Client: How does a binder get a grip on a site where oily side chains, which favor burial, lie among charged groups that need water or a partner? My target is a bacterial AraC-like ligand binding domain-containing protein, and my binder is a nanobody.

The target sequence is: MNKIDFKTFEREALASGHDEALERRWEPNSQQGTHSHPFDAEAVVVQGEMWLTCKGTTRHLLPGDTFTLERGELHEERYGPVGATYWVARRNAVKREQGASTPDEKSVL

The starting nanobody is: QLQLVESGGGLVQAGGSMRLSCAASRNSNNSVMGWHRQAPGKQRELVAKIYGDITDYADSVKGRFTISRDNTKNTVYLQMNSLKVEDTAVYYCAAYIFVRGEYYWGQGTQVTVSS

Backbone model:
Amino acid sequence: MNKIDFKTFEREALASGHDEALERRWEPNSQQGTHSHPFDAEAVVVQGEMWLTCKGTTRHLLPGDTFTLERGELHEERYGPVGATYWVARRNAVKREQGASTPDEKSVL
Amino acid sequence: QLQLVESGGGLVQAGGSMRLSCAASRNSNNSVMGWHRQAPGKQRELVAKIYGDITDYADSVKGRFTISRDNTKNTVYLQMNSLKVEDTAVYYCAAYIFVRGEYYWGQGTQVTVSS
């Protein structure tokens, strides 16, 4: 079977030195305004479509397309009419204390 | 180090078919693999790519070319049907291991389509 799953992606991302891997699912037509994070991100879109704007350039990303964001890099996102799912590997991710929450933990890229 | 070796190229008449193979020297399952081509005097262009079972194609080859993968052989294939003279090019296999930021290219195989 040629299918790759998230567990395989996660294993290889961690073996490559990333601190965590996540599957992110985004609702139809959702948007995330300009923001940044203290971690590096490397990701692949696996379902749906999105538009990523970074440094004044907008990329239209389809399944199989990859993207990279450096820590501190300002970006914004828009998700298509069927939403999108991507798998993301992060380096230098900030760990939250158990029980604490941030408003944007699930919304960060 | 990942090595990619293409095979299957050669001469074919327009309307014919040909299958290219790309053997990888080790497991490449978590990579975006694909085929690019470069015609004389033109820039190299993406033809098809595959990640797991997700595929994508250049508009000029949709419906005629099929990319597929056999992970038991670490091999990616490009089935080319209804070939046109415009498909004449050197075809290159490529792999992008995005979690490592690493790109690998094969040496290329010539495909020549005669009218």

Consultant: The structures and binding changes here are all computed predictions, not observations. Numbering runs sequentially along each chain, without an antibody scheme.

All three binding loops take part at the start. In CDR1, N30 meets a target helix. In CDR2, K49 forms a salt bridge with target D65, while Y51 and I54 touch nonpolar side chains. CDR3 contributes Y96, F98 and V99. Each mutant is compared with the reference, meaning the best design so far.

Client: Does F to R at position 98 gain or lose affinity against the starting design?

Consultant: It loses predicted affinity. The binder's F98 rests against target F9, A43, V44 and T66, a mostly nonpolar patch spanning helix and strands. The arginine mutant cannot be placed reliably, so its contacts are unknown, but a charged tip is probably a poor substitute for an aromatic ring there.

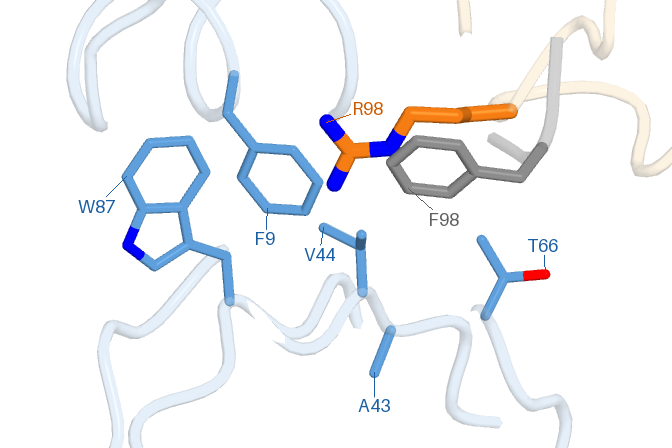
F to R at position 98, overlaid on the earlier pose, with the old side chain gray, the new one orange, and target F9, A43, V44, T66 and W87 blue. These views use one predicted model apiece and draw its polar contacts as dashes; the text follows the consensus of the predictions, so the two can differ.

Client: What is the verdict on Y to F at position 96?

Consultant: Detrimental, by prediction. The binder's Y96 lies against target T66, and the swap removes only its hydroxyl. With no hydrogen bond assigned to that group and no dependable pose for the mutant, the contacts leave the loss unexplained.

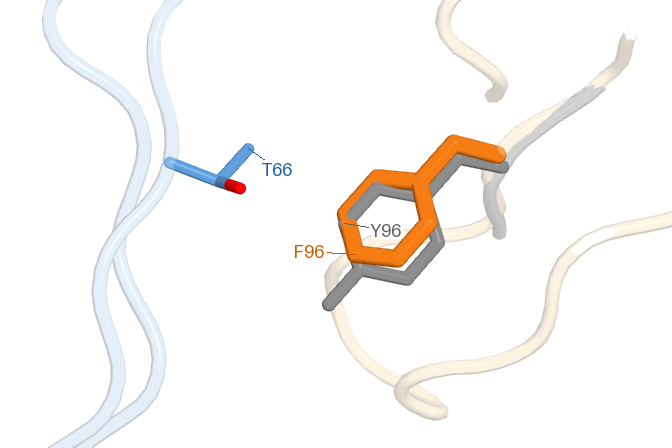
Y to F at position 96, overlaid on the earlier pose beside target T66.

Client: How does N to G at position 30 fare?

Consultant: It is predicted to fare better, and becomes the reference. The binder's N30 touches target I4, F9 and E12 and hydrogen-bonds to E12, whereas glycine only grazes I4 and E12. Lost contacts do not explain a gain. Perhaps glycine lets CDR1 adopt a more comfortable backbone shape.

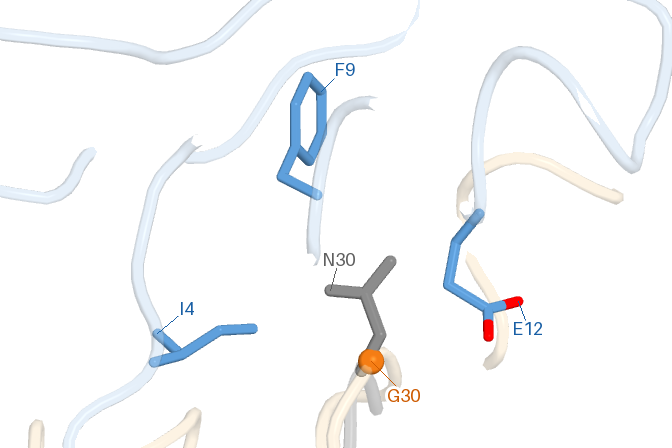
N to G at position 30, with target I4, F9 and E12.

Client: Does G to M at position 52 make the binder stickier?

Consultant: No, it is modelled as far less sticky than the reference. G52, in CDR2, just brushes target N2 and I4. Methionine adds a long side chain and restricts the backbone, and this mutant has no trustworthy placement to show which change matters.

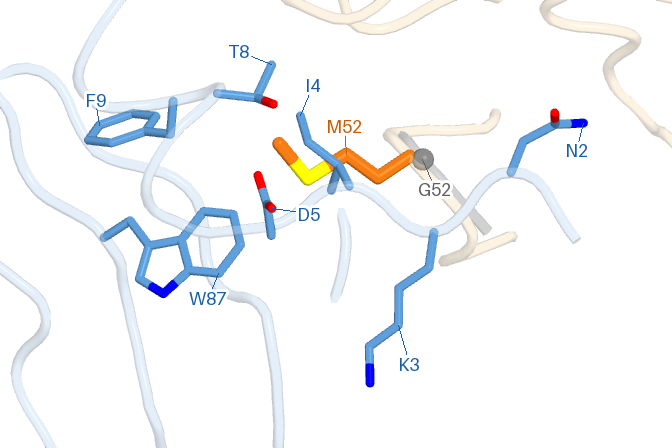
G to M at position 52, overlaid on the earlier pose near target I4, D5, T8 and W87.

Client: Is it a worse binder after F to L at position 98?

Consultant: Yes, it is expected to bind worse. Leucine keeps the position oily, but whether it still reaches target F9, A43, V44 and T66 is uncertain. Taken with arginine, this suggests that the patch favors the size and flat shape of phenylalanine as well as its hydrophobicity.

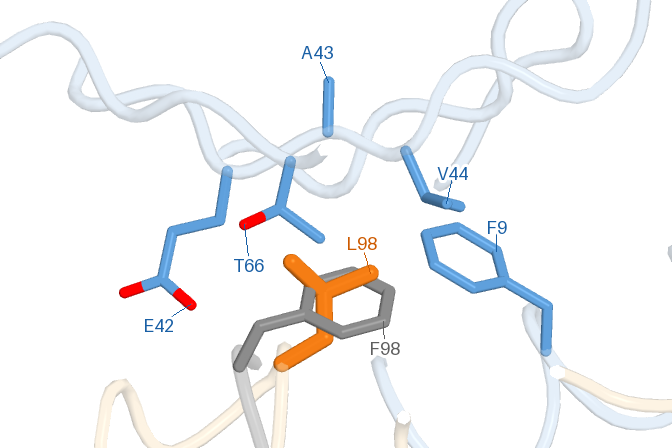
F to L at position 98, with target F9, E42, A43, V44 and T66.

Client: D to N at position 56: keep or toss?

Consultant: Keep; predicted binding improves greatly. The binder's D56, in CDR2, holds a negative charge close to target D65. Asparagine is similar in size but neutral, and it hydrogen-bonds to the backbone of target P63. The gain plausibly comes from trading repulsion for a polar partnership. The reference now carries G30 and N56.

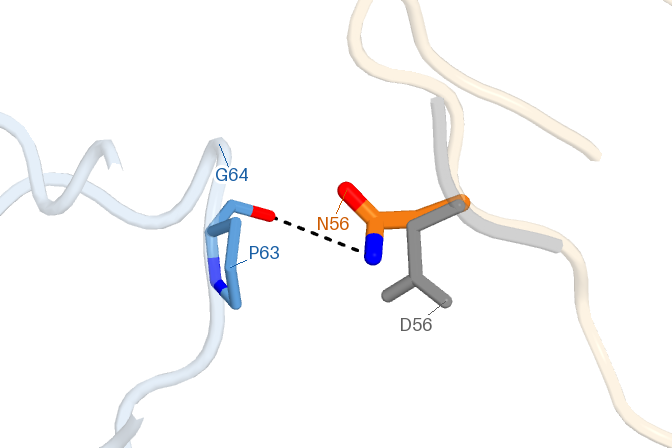
D to N at position 56, with target P63 and G64.

Client: Does D to Y at position 53 gain or lose affinity?

Consultant: It loses a great deal of computed affinity. The binder's D53, in CDR2, sits against target K3, where an acid can complement the lysine's positive charge. Tyrosine removes the acid and adds bulk. Either could hurt, and the mutant's position is too uncertain to separate them.

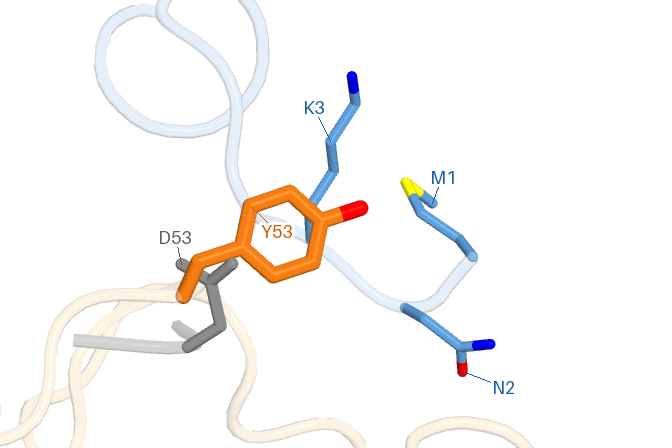
D to Y at position 53, with target M1, N2 and K3.

Client: And the verdict on D to F at position 53?

Consultant: Strongly detrimental in the prediction. Again the acid beside target K3 is gone, and no reliable complex emerges. Since the ring does badly with or without a hydroxyl, that group is unlikely to be tyrosine's problem.

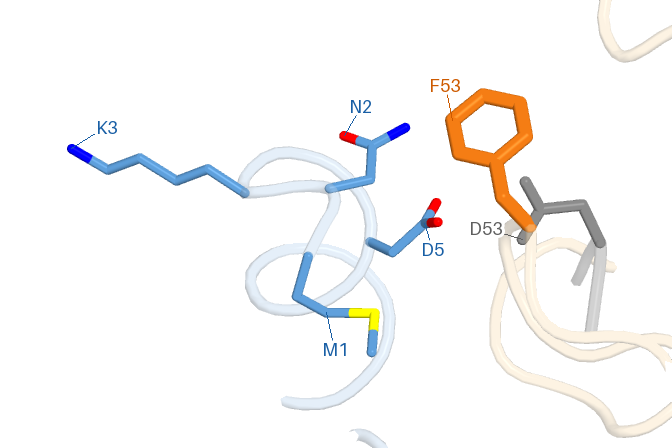
D to F at position 53, with target M1, N2, K3 and D5.

Client: How does N to E at position 56 compare with the reference?

Consultant: It is predicted to fare far worse. Unlike asparagine, a charged glutamate side chain cannot donate a hydrogen bond to the backbone of target P63, and it probably returns negative charge to the vicinity of target D65. Its contacts are unresolved, but both acids trail the neutral amide here, which fits repulsion.

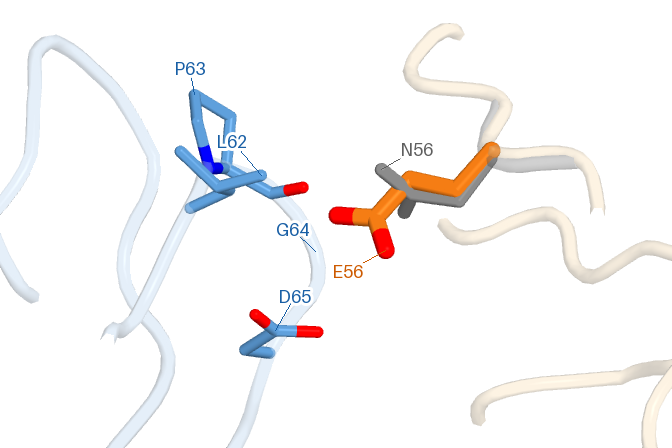
N to E at position 56, overlaid on the earlier pose with target L62, P63, G64 and D65.

Client: Does Y to G at position 96 make it stickier?

Consultant: No, it is modelled as about equally sticky, so the reference retains Y96. That tyrosine now only skims target T66 and T68. Glycine makes no lasting contact, while binder K49 gains packing against target D65, and binder V99 against target F9 and E12. The ring seems dispensable here. The earlier loss with phenylalanine arises in a different background, without G30 and N56.

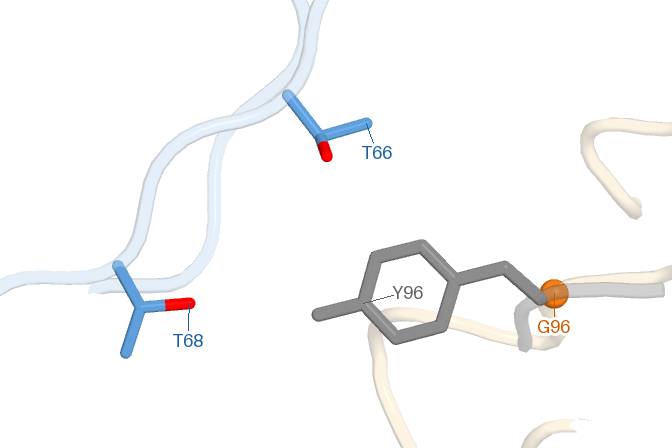
Y to G at position 96, with target T66 and T68.

Client: Is the binder worse after D to K at position 53?

Consultant: Yes, it is expected to bind much worse. The swap reverses the charge next to target K3, so repulsion is plausible, though there is no firm pose to confirm it. All three replacements remove the aspartate, which points to a preference for a small acid.

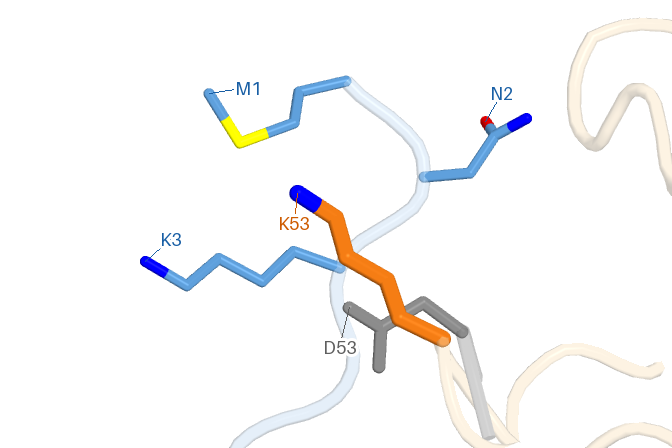
D to K at position 53, with target M1, N2 and K3.

Client: G to A at position 52: keep or toss?

Consultant: Toss; predicted binding worsens sharply. Where glycine lightly touches target N2 and I4, alanine settles against I4, but binder Y51 loses its own contact with that residue. The methyl group may disturb its neighbor while offering too little surface in return.

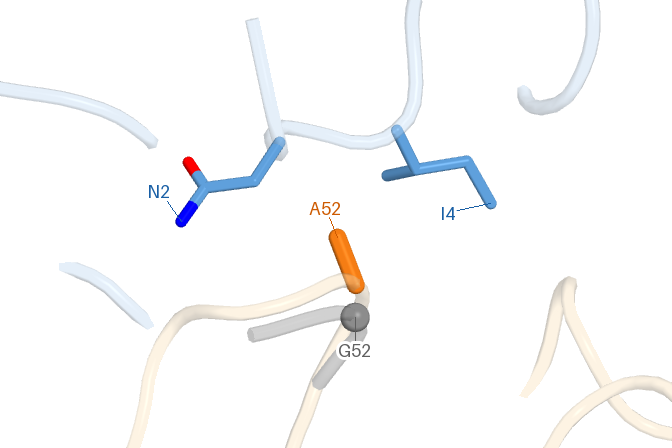
G to A at position 52, with target N2 and I4.

Client: On the present reference, does G to M at position 52 gain or lose affinity?

Consultant: It gains predicted affinity, and M52 joins G30 and N56 in the reference. Methionine reaches well beyond glycine to target I4, D5, T8 and W87. Binder I54 also picks up target I4, and binder V99 target E12. These additions apparently outweigh the loss of binder Y51's contact with I4 and of framework R69's backbone hydrogen bond to target N2.

This mutant differs from the earlier methionine mutant only in having N56 instead of D56. Perhaps CDR2 must be free of that charge conflict before methionine can sit well. A swap's value can depend on its background.

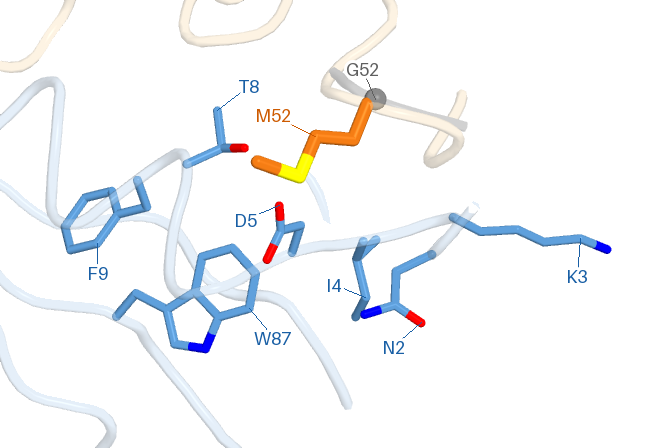
G to M at position 52, with target residues including I4, D5, T8 and W87.

Client: What is the verdict on F to R at position 98 in this background?

Consultant: Highly detrimental, as computed. Arginine still touches target F9, but meets A13 and E42 in place of A43, V44 and T66. Next door, binder V99 loses its packing on target E12 and A13 and its backbone hydrogen bond to S16. Reaching an acid does not seem to repay leaving the nonpolar patch and unsettling CDR3.

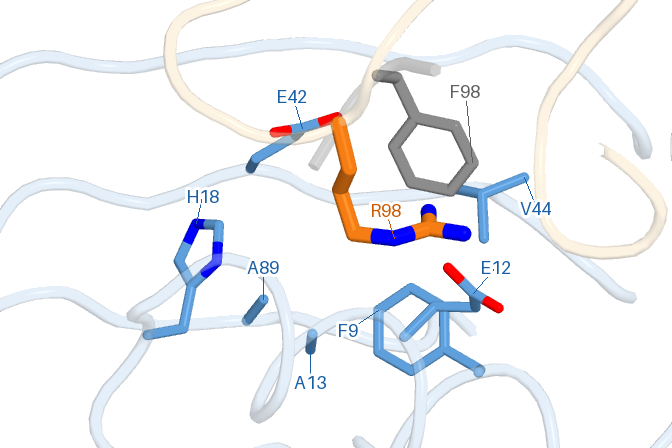
F to R at position 98, with target residues including F9, A13, E42 and V44.

Client: How does G to Y at position 30 fare?

Consultant: Far worse, by prediction. Tyrosine presses against target E12, which glycine hardly reaches. Meanwhile binder M52 loses target D5, and binder D53 shifts from target K3 to I4. Bulk in CDR1 may push CDR2 out of place. Both asparagine and tyrosine make more local contact than glycine, yet rank below it.

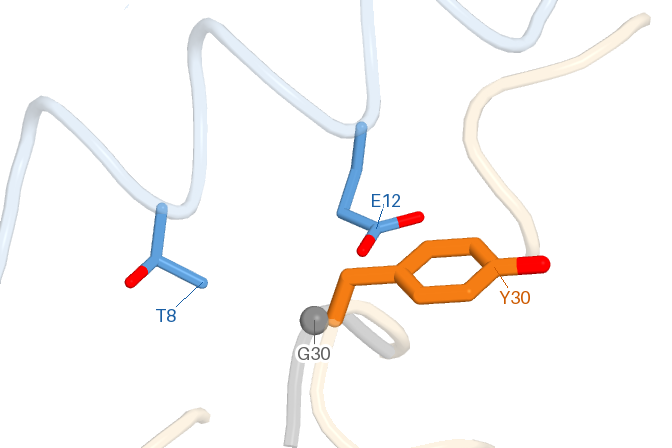
G to Y at position 30, with target T8 and E12.

Client: Does Y to F at position 51 make the binder stickier?

Consultant: No, it is modelled as much less sticky. The binder's Y51 lies on target V44 and W87, and phenylalanine adds F9 and V46. However, binder D53 loses target K3, binder V99 loses target E12, and binder F98 exchanges target A43 for E42. The hydroxyl has no identified partner, but may hold the ring where it suits the surrounding interface.

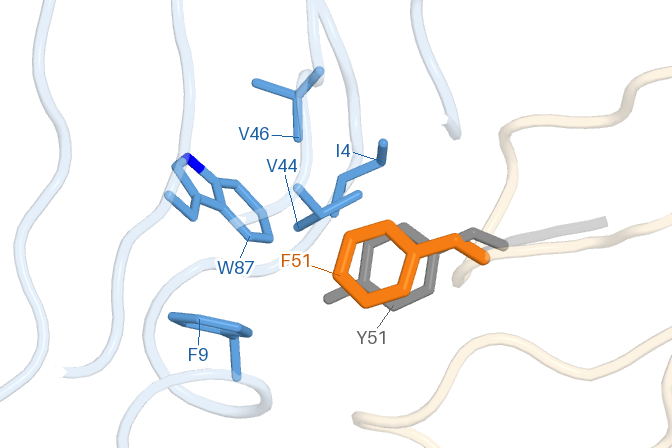
Y to F at position 51, with target I4, F9, V44, V46 and W87.

Client: Is it a worse binder after M to L at position 52?

Consultant: Yes, it is predicted to bind far worse. Leucine retains target D5 and W87 but gives up I4 and T8. Binder D53 and I54 also part from target K3 and I4 respectively, and binder V99 loses its backbone hydrogen bond to target S16. Methionine's longer, unbranched chain probably fits in a way that neither leucine nor alanine can.

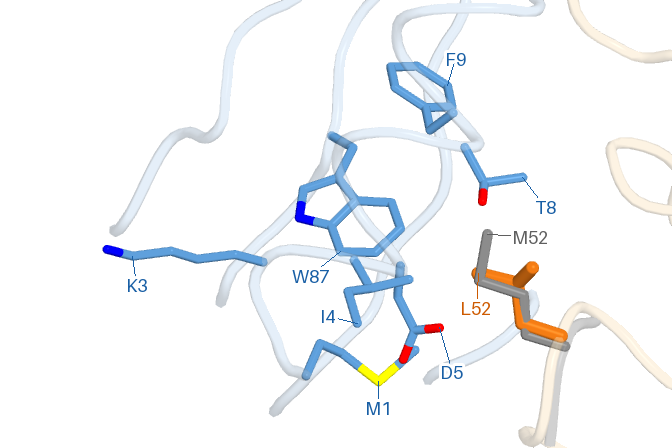
M to L at position 52, with target residues including K3, I4, D5, T8 and W87.

Client: Which design ranks best overall?

Consultant: The one combining N to G at position 30, G to M at position 52 and D to N at position 56. Its predicted binding is far better than the start's, and its interface is modelled with confidence.

Its sequence is: QLQLVESGGGLVQAGGSMRLSCAASRNSNGSVMGWHRQAPGKQRELVAKIYMDITNYADSVKGRFTISRDNTKNTVYLQMNSLKVEDTAVYYCAAYIFVRGEYYWGQGTQVTVSS

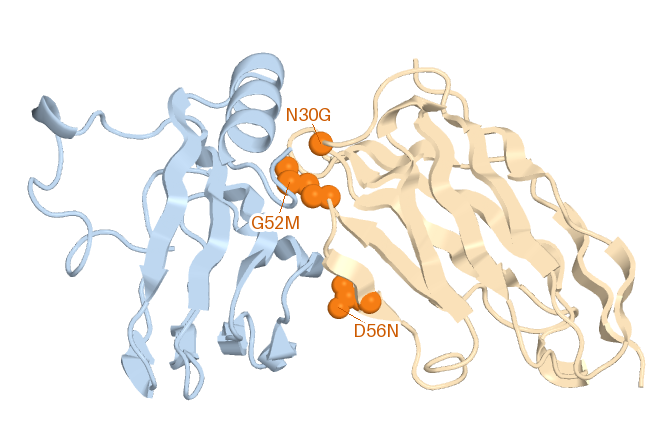
The whole final complex, with the target pale blue, the binder pale orange, and side chains that differ from the start as orange spheres.

Client: So what does this target want from a binder?

Consultant: The predictions favor a closely fitted hydrophobic core supplied by CDR2 and CDR3. That means phenylalanine at 98 against target F9, A43, V44 and T66, tyrosine at 51 against target V44 and W87, and flexible methionine at 52, provided N56 accompanies it. Around that core, they favor a small acid at 53 beside target K3, a neutral amide at 56 by the backbone of target P63, and glycine at 30.

Binder K49's salt bridge, the packing of I54 and R100, and V99's backbone hydrogen bonds to target S16 and H18 complete the modelled interface, though no swap tests them. Position 96 appears to matter little once G30 and N56 are present.

The predictions argue against acids at 56, aromatic rings or lysine at 53, arginine or leucine at 98, alanine or leucine at 52, bulk at 30, and removing the hydroxyl at 51. They also disfavor extra local contact that comes at the expense of the fit across both CDR2 and CDR3.